The target is the bacterial outer membrane chaperone Skp.

Target sequence: MKHLLLSLLFVFSAVSAQESKVGTIDIDYILGLMPELSAVQEQVTAYQTELSEGYAEKLSTYEKALQNYRDNESLLTLMQKKTKEDSLMVMQNELGQYQQNGNQLLALRQEDFMQPLYTKVGQSLERVAEAGGYTQVLLRDNNVVYIDNRFDLTLAVLKDLGIEVPKEQE

Starting nanobody, numbered sequentially along the chain: EVQLQASGGGLVQAGGSLRLSCAASRSISGVLATGWYRQAPGKQRELVASITSAGGTYYPDSVKGRFAISRDNAENTVYLQMNSLKPEDTAVYYCNTFPLGSGSFWGQGTQVTVSS

Structure prediction before any mutation:
Amino acid sequence: MKHLLLSLLFVFSAVSAQESKVGTIDIDYILGLMPELSAVQEQVTAYQTELSEGYAEKLSTYEKALQNYRDNESLLTLMQKKTKEDSLMVMQNELGQYQQNGNQLLALRQEDFMQPLYTKVGQSLERVAEAGGYTQVLLRDNNVVYIDNRFDLTLAVLKDLGIEVPKEQE
Amino acid sequence: EVQLQASGGGLVQAGGSLRLSCAASRSISGVLATGWYRQAPGKQRELVASITSAGGTYYPDSVKGRFAISRDNAENTVYLQMNSLKPEDTAVYYCNTFPLGSGSFWGQGTQVTVSS
């Protein structure tokens, strides 16, 4: 009985020996040093240009209709003026909807263009965290009140990605 | 909403220099990157310099070695030093943040004209 109880205590003690190892990472710092970022900036600019060209075409149609109304207003009956004004209002509303939809599409497309960079950082983080025995990794932000710098994975992930950190001049 | 104001353009002879300024209405220390772009008549807008919050910089080959971007977080200002200017650098120059914000507009650029 005594030897069996001591064996059970030893088994429970061995199970309780697992430990948590928490690290941090500054993803924005890593993204800012990735050579792929400039290509994303160019892709976003090209997409915004496509949206702007679509908007400019609709704006030109509206401006032509508005100018035609202004040039011929004195020749219109009250009913004809109302019909033209209602049509101009519809065009103006469509311009606003195009711009709002375009802004939303741009935001989504920026995330799509960034996705390969997020994936590359995430795969590197997984390798580094597993090799170091980490159980959790937090974003290094204001919610992290304290961390020992030995547990910040930012430089290790940069090394794994093959990215050299610029030296500070002082 | 960040508002950006580009300035410092003008007329300069080939081989000359100009320094452009981009003043932000609020802190830009939290954005991933700030960039300078240019658009010549009949051409598409192109990125000519970028600086990130980590201090990384990018230049296309057409301006590398001649243009230098820098950032002053205390003044909320980004600069573009343009040296050894060529007539093909003639364009309207714009600055913007990255990622582009919702409702973001390029604003008015600053004209740079390089005479031969």

All structures and binding outcomes here are a computer model's predictions, not measurements.

## Design 1

Problem: What happens when the nanobody's CDR2 loop takes the edit Y to I at position 58?

Solution: The model finds binding far less likely. Y58 rests against target S38 and hydrogen-bonds to target E42. Isoleucine has no hydroxyl for that bond, which may explain why no reliable pose emerges. The starting design remains the baseline.

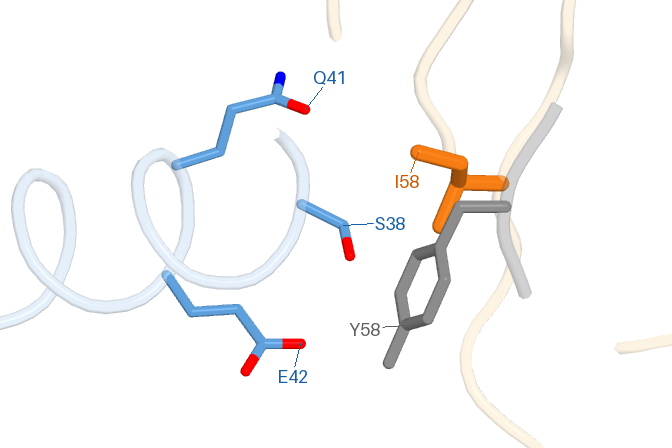
Y to I at position 58 near target S38, Q41 and E42, with the old side chain gray, the new one orange and target residues blue. In every panel, a dashed line is a polar contact in that particular model; some don't hold up in repeat predictions, and the text doesn't count them.

## Design 2

Problem: Consider A to S at position 33 (CDR1), G to K at 56 (CDR2), and P to V at 99 and G to P at 103 (CDR3). How do they fare together?

Solution: This design is much less likely to bind, by the model. The original residues only graze the target: position 33 at its Q41, 56 at its G32 and L33, 99 at its Q110, and 103 at its N103. The variant cannot be placed with confidence, and no single edit can be blamed. All are dropped.

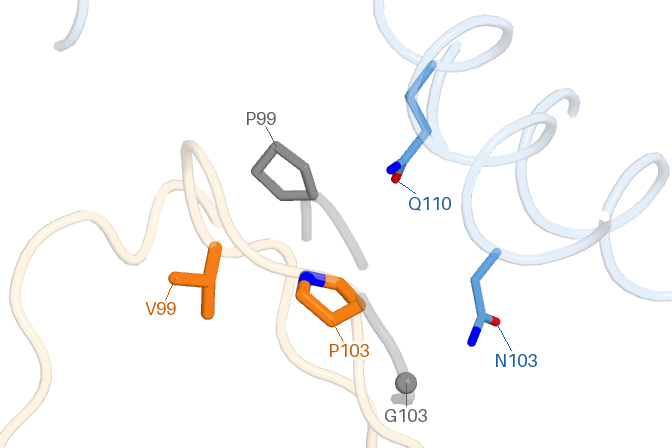
G to P at 103 and P to V at 99, overlaid on the baseline pose near target N103 and Q110.

## Design 3

Problem: What about L to F at position 32 (CDR1), A to K at 54 and Y to N at 58 (CDR2), and G to D at 103 (CDR3)?

Solution: Predicted chances of binding fall sharply, so the baseline stays. Binder L32 lies against target L31 and L37, and binder A54 against target Y29, G32 and L33. Larger replacements might crowd these sites, while Y58's bond to target E42 is also at risk. Without a dependable pose, the causes cannot be separated.

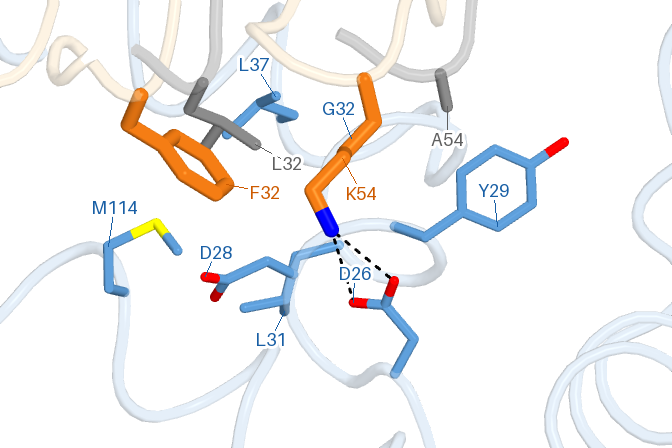
L to F at 32 and A to K at 54, with target residues including Y29, L31, G32 and L37.

## Design 4

Problem: Does T to I at position 57, in CDR2, make a difference?

Solution: The design is more likely to bind, by the model, and becomes the baseline. Neither residue holds a steady contact with the target, so the contacts do not explain the gain.

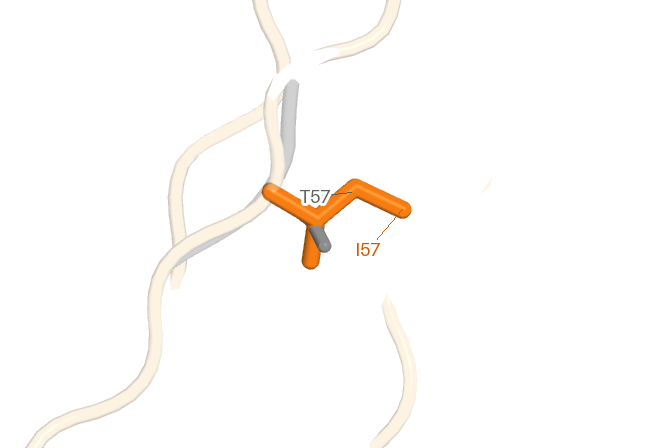
T to I at position 57, with no target residue near enough to draw.

## Design 5

Problem: What follows from F to V at position 98, in CDR3?

Solution: Binding becomes far less likely in the model. The F98 ring sits against target L37, V40, Q41, V44 and M114, a largely hydrophobic helical patch. Valine is hydrophobic too, but probably too short to span it, and no convincing pose is found. F98 stays.

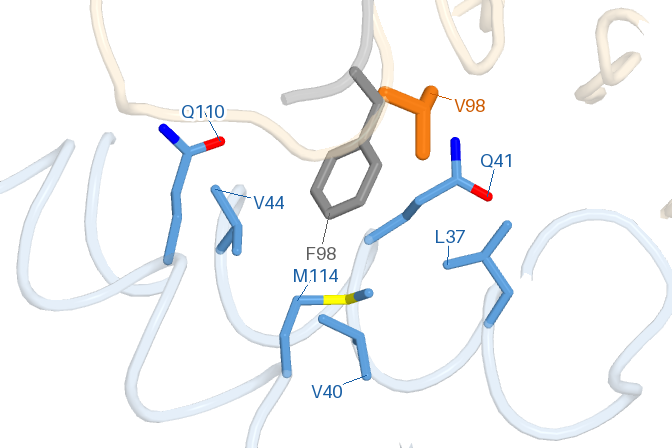
F to V at position 98, overlaid on the baseline pose beside target L37, V40, Q41, V44, Q110 and M114.

## Design 6

Problem: How does the model treat S to Y at position 104, in CDR3?

Solution: It rates binding more likely, and Y104 joins the baseline. Serine only brushes target Q48. Tyrosine lies against target Q48, L51, S52, Q99, G102 and N103 and hydrogen-bonds to the backbone of target Y98, while its own backbone bonds to Q48 and S52. Binder F105 also meets target Y55. A large ring with a polar tip plausibly suits this mixed surface.

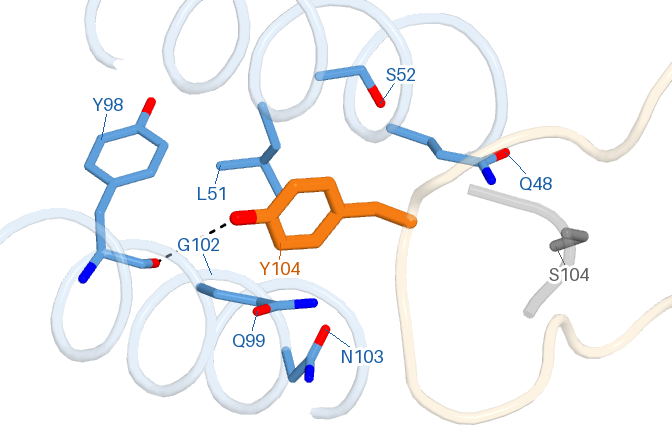
S to Y at position 104 in the new pose, with target residues including Q48, L51, S52 and Y98.

## Design 7

Problem: Where does A to G at position 33, in CDR1, lead?

Solution: To a design the model considers less likely to bind. Alanine's light touch on target Q41 disappears. That small loss hardly explains the result, though glycine may also loosen the loop. A33 is kept.

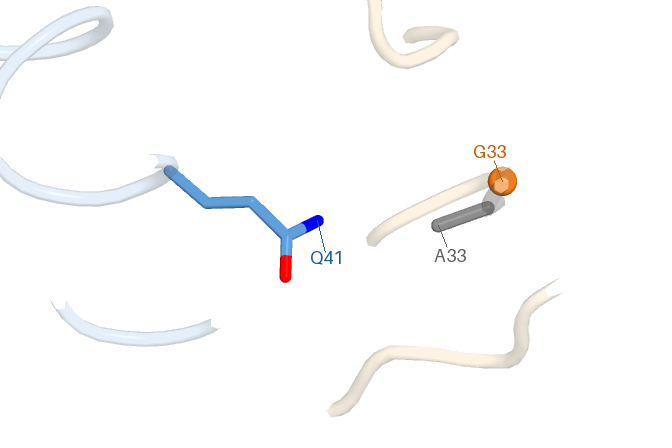
A to G at position 33 near target Q41.

## Design 8

Problem: What is the effect of A to L at position 54, in CDR2?

Solution: The modelled likelihood of binding drops steeply. Alanine's methyl group nestles against target Y29, G32 and L33, whereas the leucine variant finds no trustworthy pose. The site probably lacks room for a larger side chain, so A54 remains.

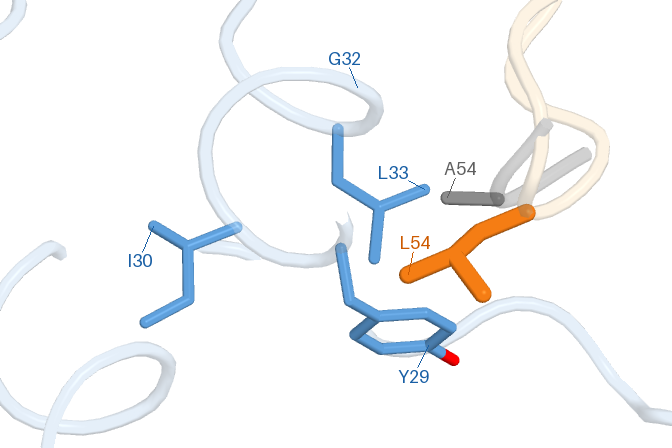
A to L at position 54, overlaid on the baseline pose beside target Y29, I30, G32 and L33.

## Design 9

Problem: Take G to R at position 30 (CDR1), G to K at 56 (CDR2), and P to V at 99 and Y to N at 104 (CDR3). What is their combined effect?

Solution: This design is more likely to bind, by the model, and is the new baseline. Position 30, previously without steady contact, now forms a salt bridge to target D28. K56 leans on target L33, and the V99 backbone hydrogen-bonds to target Q110. N104 gives up tyrosine's broad packing for hydrogen bonds to target Q41, T45 and Q48.

The pose shifts as well. Binder S53 bonds to the backbone of target D28 and binder N96 to target Q41, while framework residues Y37 and L47 lose contacts. No edit earns the credit alone. K56 and V99 also appeared in design 2, so a group's outcome need not describe each member.

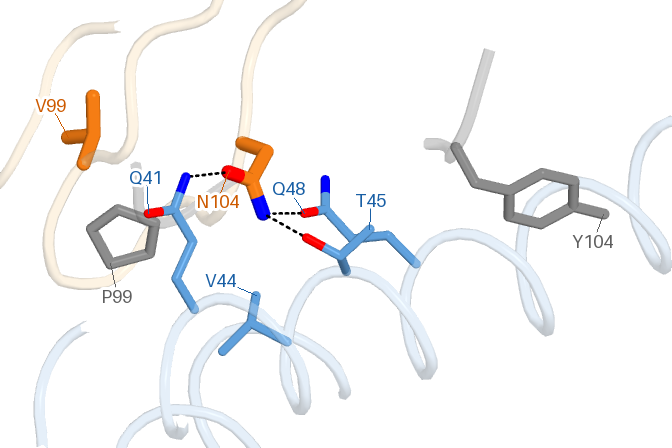
Y to N at 104 and P to V at 99 in the new pose, with target Q41, V44, T45 and Q48.

## Design 10

Problem: How much does N to Q at position 104 matter?

Solution: A great deal: the model makes binding far less likely. Glutamine keeps the amide but adds a methylene. The bonds to target Q41, T45 and Q48 give way to packing on target V44, and binder N96 loses its bond to Q41. In this pose, the amide's reach seems to matter. N104 stays.

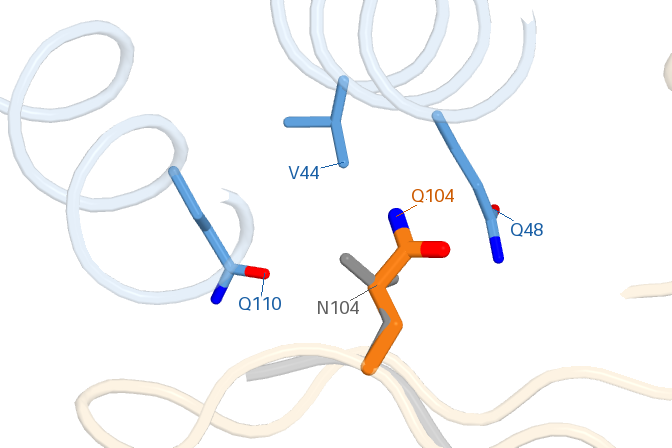
N to Q at position 104 in the variant's pose, with target V44, Q48 and Q110.

## Design 11

Problem: What comes of L to H at position 32, in CDR1?

Solution: By the model, this variant is much less likely to bind. Leucine fits against target D28, L31 and L37, while the more polar histidine makes no lasting contact. Binder V31 moves onto D28 and L31, but binder R30 loses its packing and S53 its bond at D28. The site appears to prefer a hydrophobic side chain, and L32 is retained.

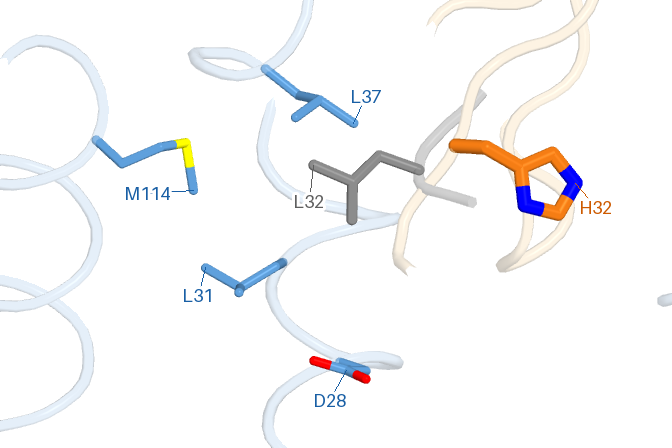
L to H at position 32 near target D28, L31, L37 and M114.

## Design 12

Problem: Suppose we combine R to L at position 30 (CDR1), T to Q at 52 (CDR2), and G to Q at 103 and N to T at 104 (CDR3). What results?

Solution: Binding is predicted to be far less likely, and the baseline holds. Each replaced residue makes a polar contact: R30 with target D28, T52 with the backbone of target G32, G103 with target Q110, and N104 with target Q41, T45 and Q48. No firm pose remains to show which edit matters most.

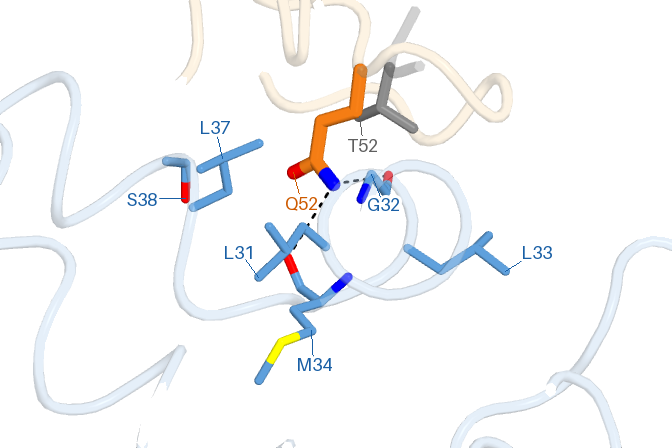
T to Q at position 52, with target residues including L31, G32, L33 and L37.

## Design 13

Problem: How does the nanobody respond to T to S at position 52 and I to K at 57 (CDR2), with F to A at 98 and G to E at 103 (CDR3)?

Solution: Its modelled chance of binding is far lower, and the edits are discarded. The pose is unresolved. Given design 5, losing the ring against target L37, V40 and V44 is a likely contributor, but binder contacts with target G32 and Q110 may suffer too.

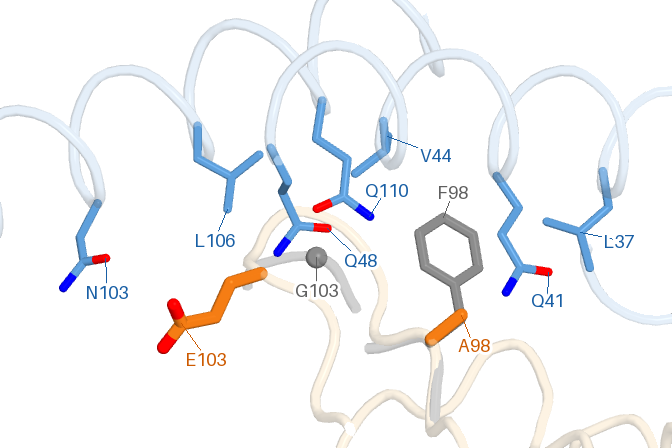
F to A at 98 and G to E at 103, overlaid on the baseline pose near target residues including L37, V44 and Q110.

## Design 14

Problem: What does G to P at position 103, in CDR3, do alone?

Solution: It leaves the design far less likely to bind, by the model. Glycine's backbone hydrogen-bonds to target Q110, whereas proline just skims target N103 and A107. Binder G101 also loses its bond to Q110, and binder N96 and N104 theirs to target Q41. Proline is rigid and has no backbone NH, so it probably disrupts the loop. G103 stays.

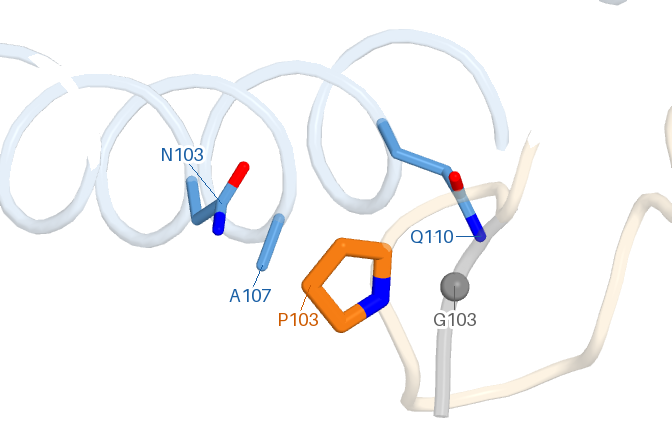
G to P at position 103 in the variant's pose, with target N103, A107 and Q110.

## Design 15

Problem: And N to P at position 104, in the same loop?

Solution: The model judges binding less likely, so N104 is kept. Proline settles against target V44 and L106 but forfeits the bonds to target Q41, T45 and Q48. The new packing apparently makes up for only part of that loss.

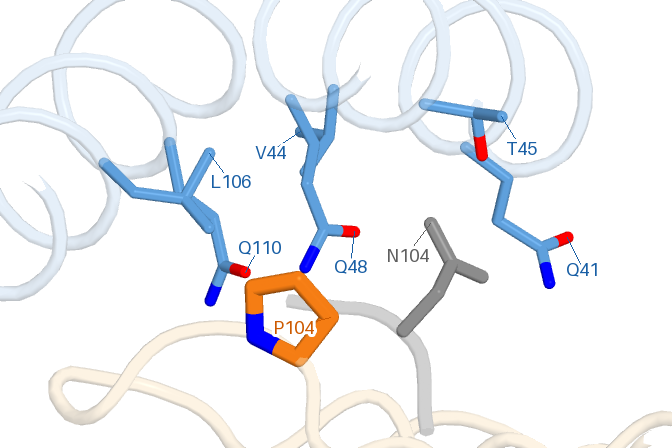
N to P at position 104, with target Q41, V44, T45, Q48, L106 and Q110.

## Design 16

Problem: What happens with F to Q at position 98, in CDR3?

Solution: The predicted likelihood of binding falls a long way. Phenylalanine covers target L37, V40, Q41, V44 and Q110, and glutamine retains only Q41. Binder L32 and K56 lose contacts too. Together with the valine result, this suggests the site needs both bulk and hydrophobicity. The baseline is unchanged.

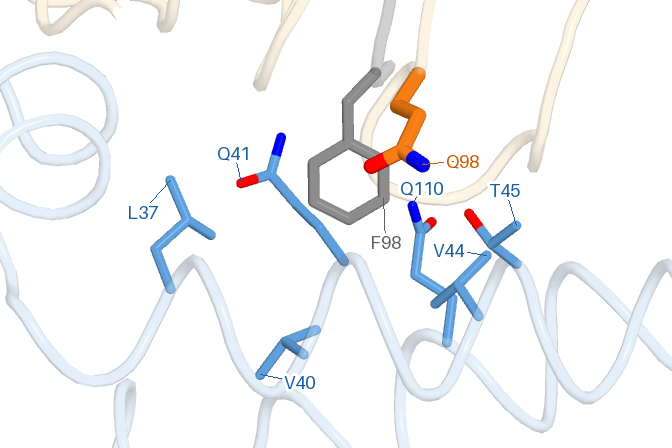
F to Q at position 98, with target residues including L37, V40, Q41 and V44.

## What the target wants

Design 9 is the best overall, with a confidently modelled interface and a far higher predicted likelihood of binding than the start. It carries R30, K56, I57, V99 and N104.

Final sequence: EVQLQASGGGLVQAGGSLRLSCAASRSISRVLATGWYRQAPGKQRELVASITSAGKIYYPDSVKGRFAISRDNAENTVYLQMNSLKPEDTAVYYCNTFVLGSGNFWGQGTQVTVSS

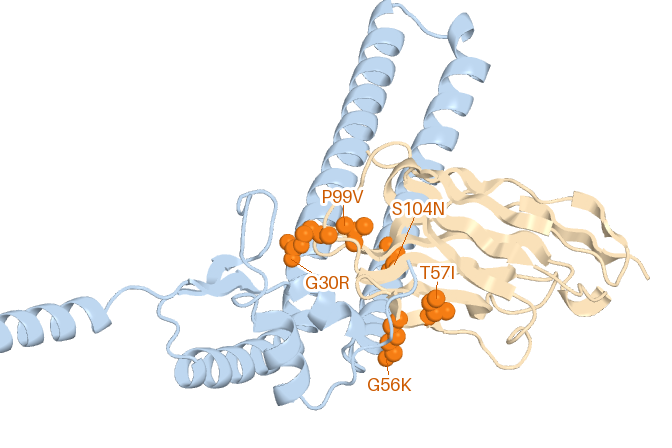
The final complex, with the target pale blue, the binder pale orange and side chains that differ from the start as orange spheres.

The predictions favor a large hydrophobic ring at binder position 98, over target L37, V40 and V44, and a hydrophobic leucine at 32, against target L31 and L37. Position 54 does best small, beside target Y29, G32 and L33.

Around this core, they favor precise polar contacts. Binder N104 bonds to target Q41, T45 and Q48, although tyrosine also serves in the earlier pose. Glycine at 103 suits a CDR3 backbone that hydrogen-bonds to target Q110. Binder R30 and S53 at target D28, T52 at G32, K56 at L33 and N96 at Q41 complete the main contacts, though none is tested alone.

The predictions argue against shrinking position 98, making 32 or 98 polar, enlarging 54, and placing proline at 103 or proline or glutamine at 104.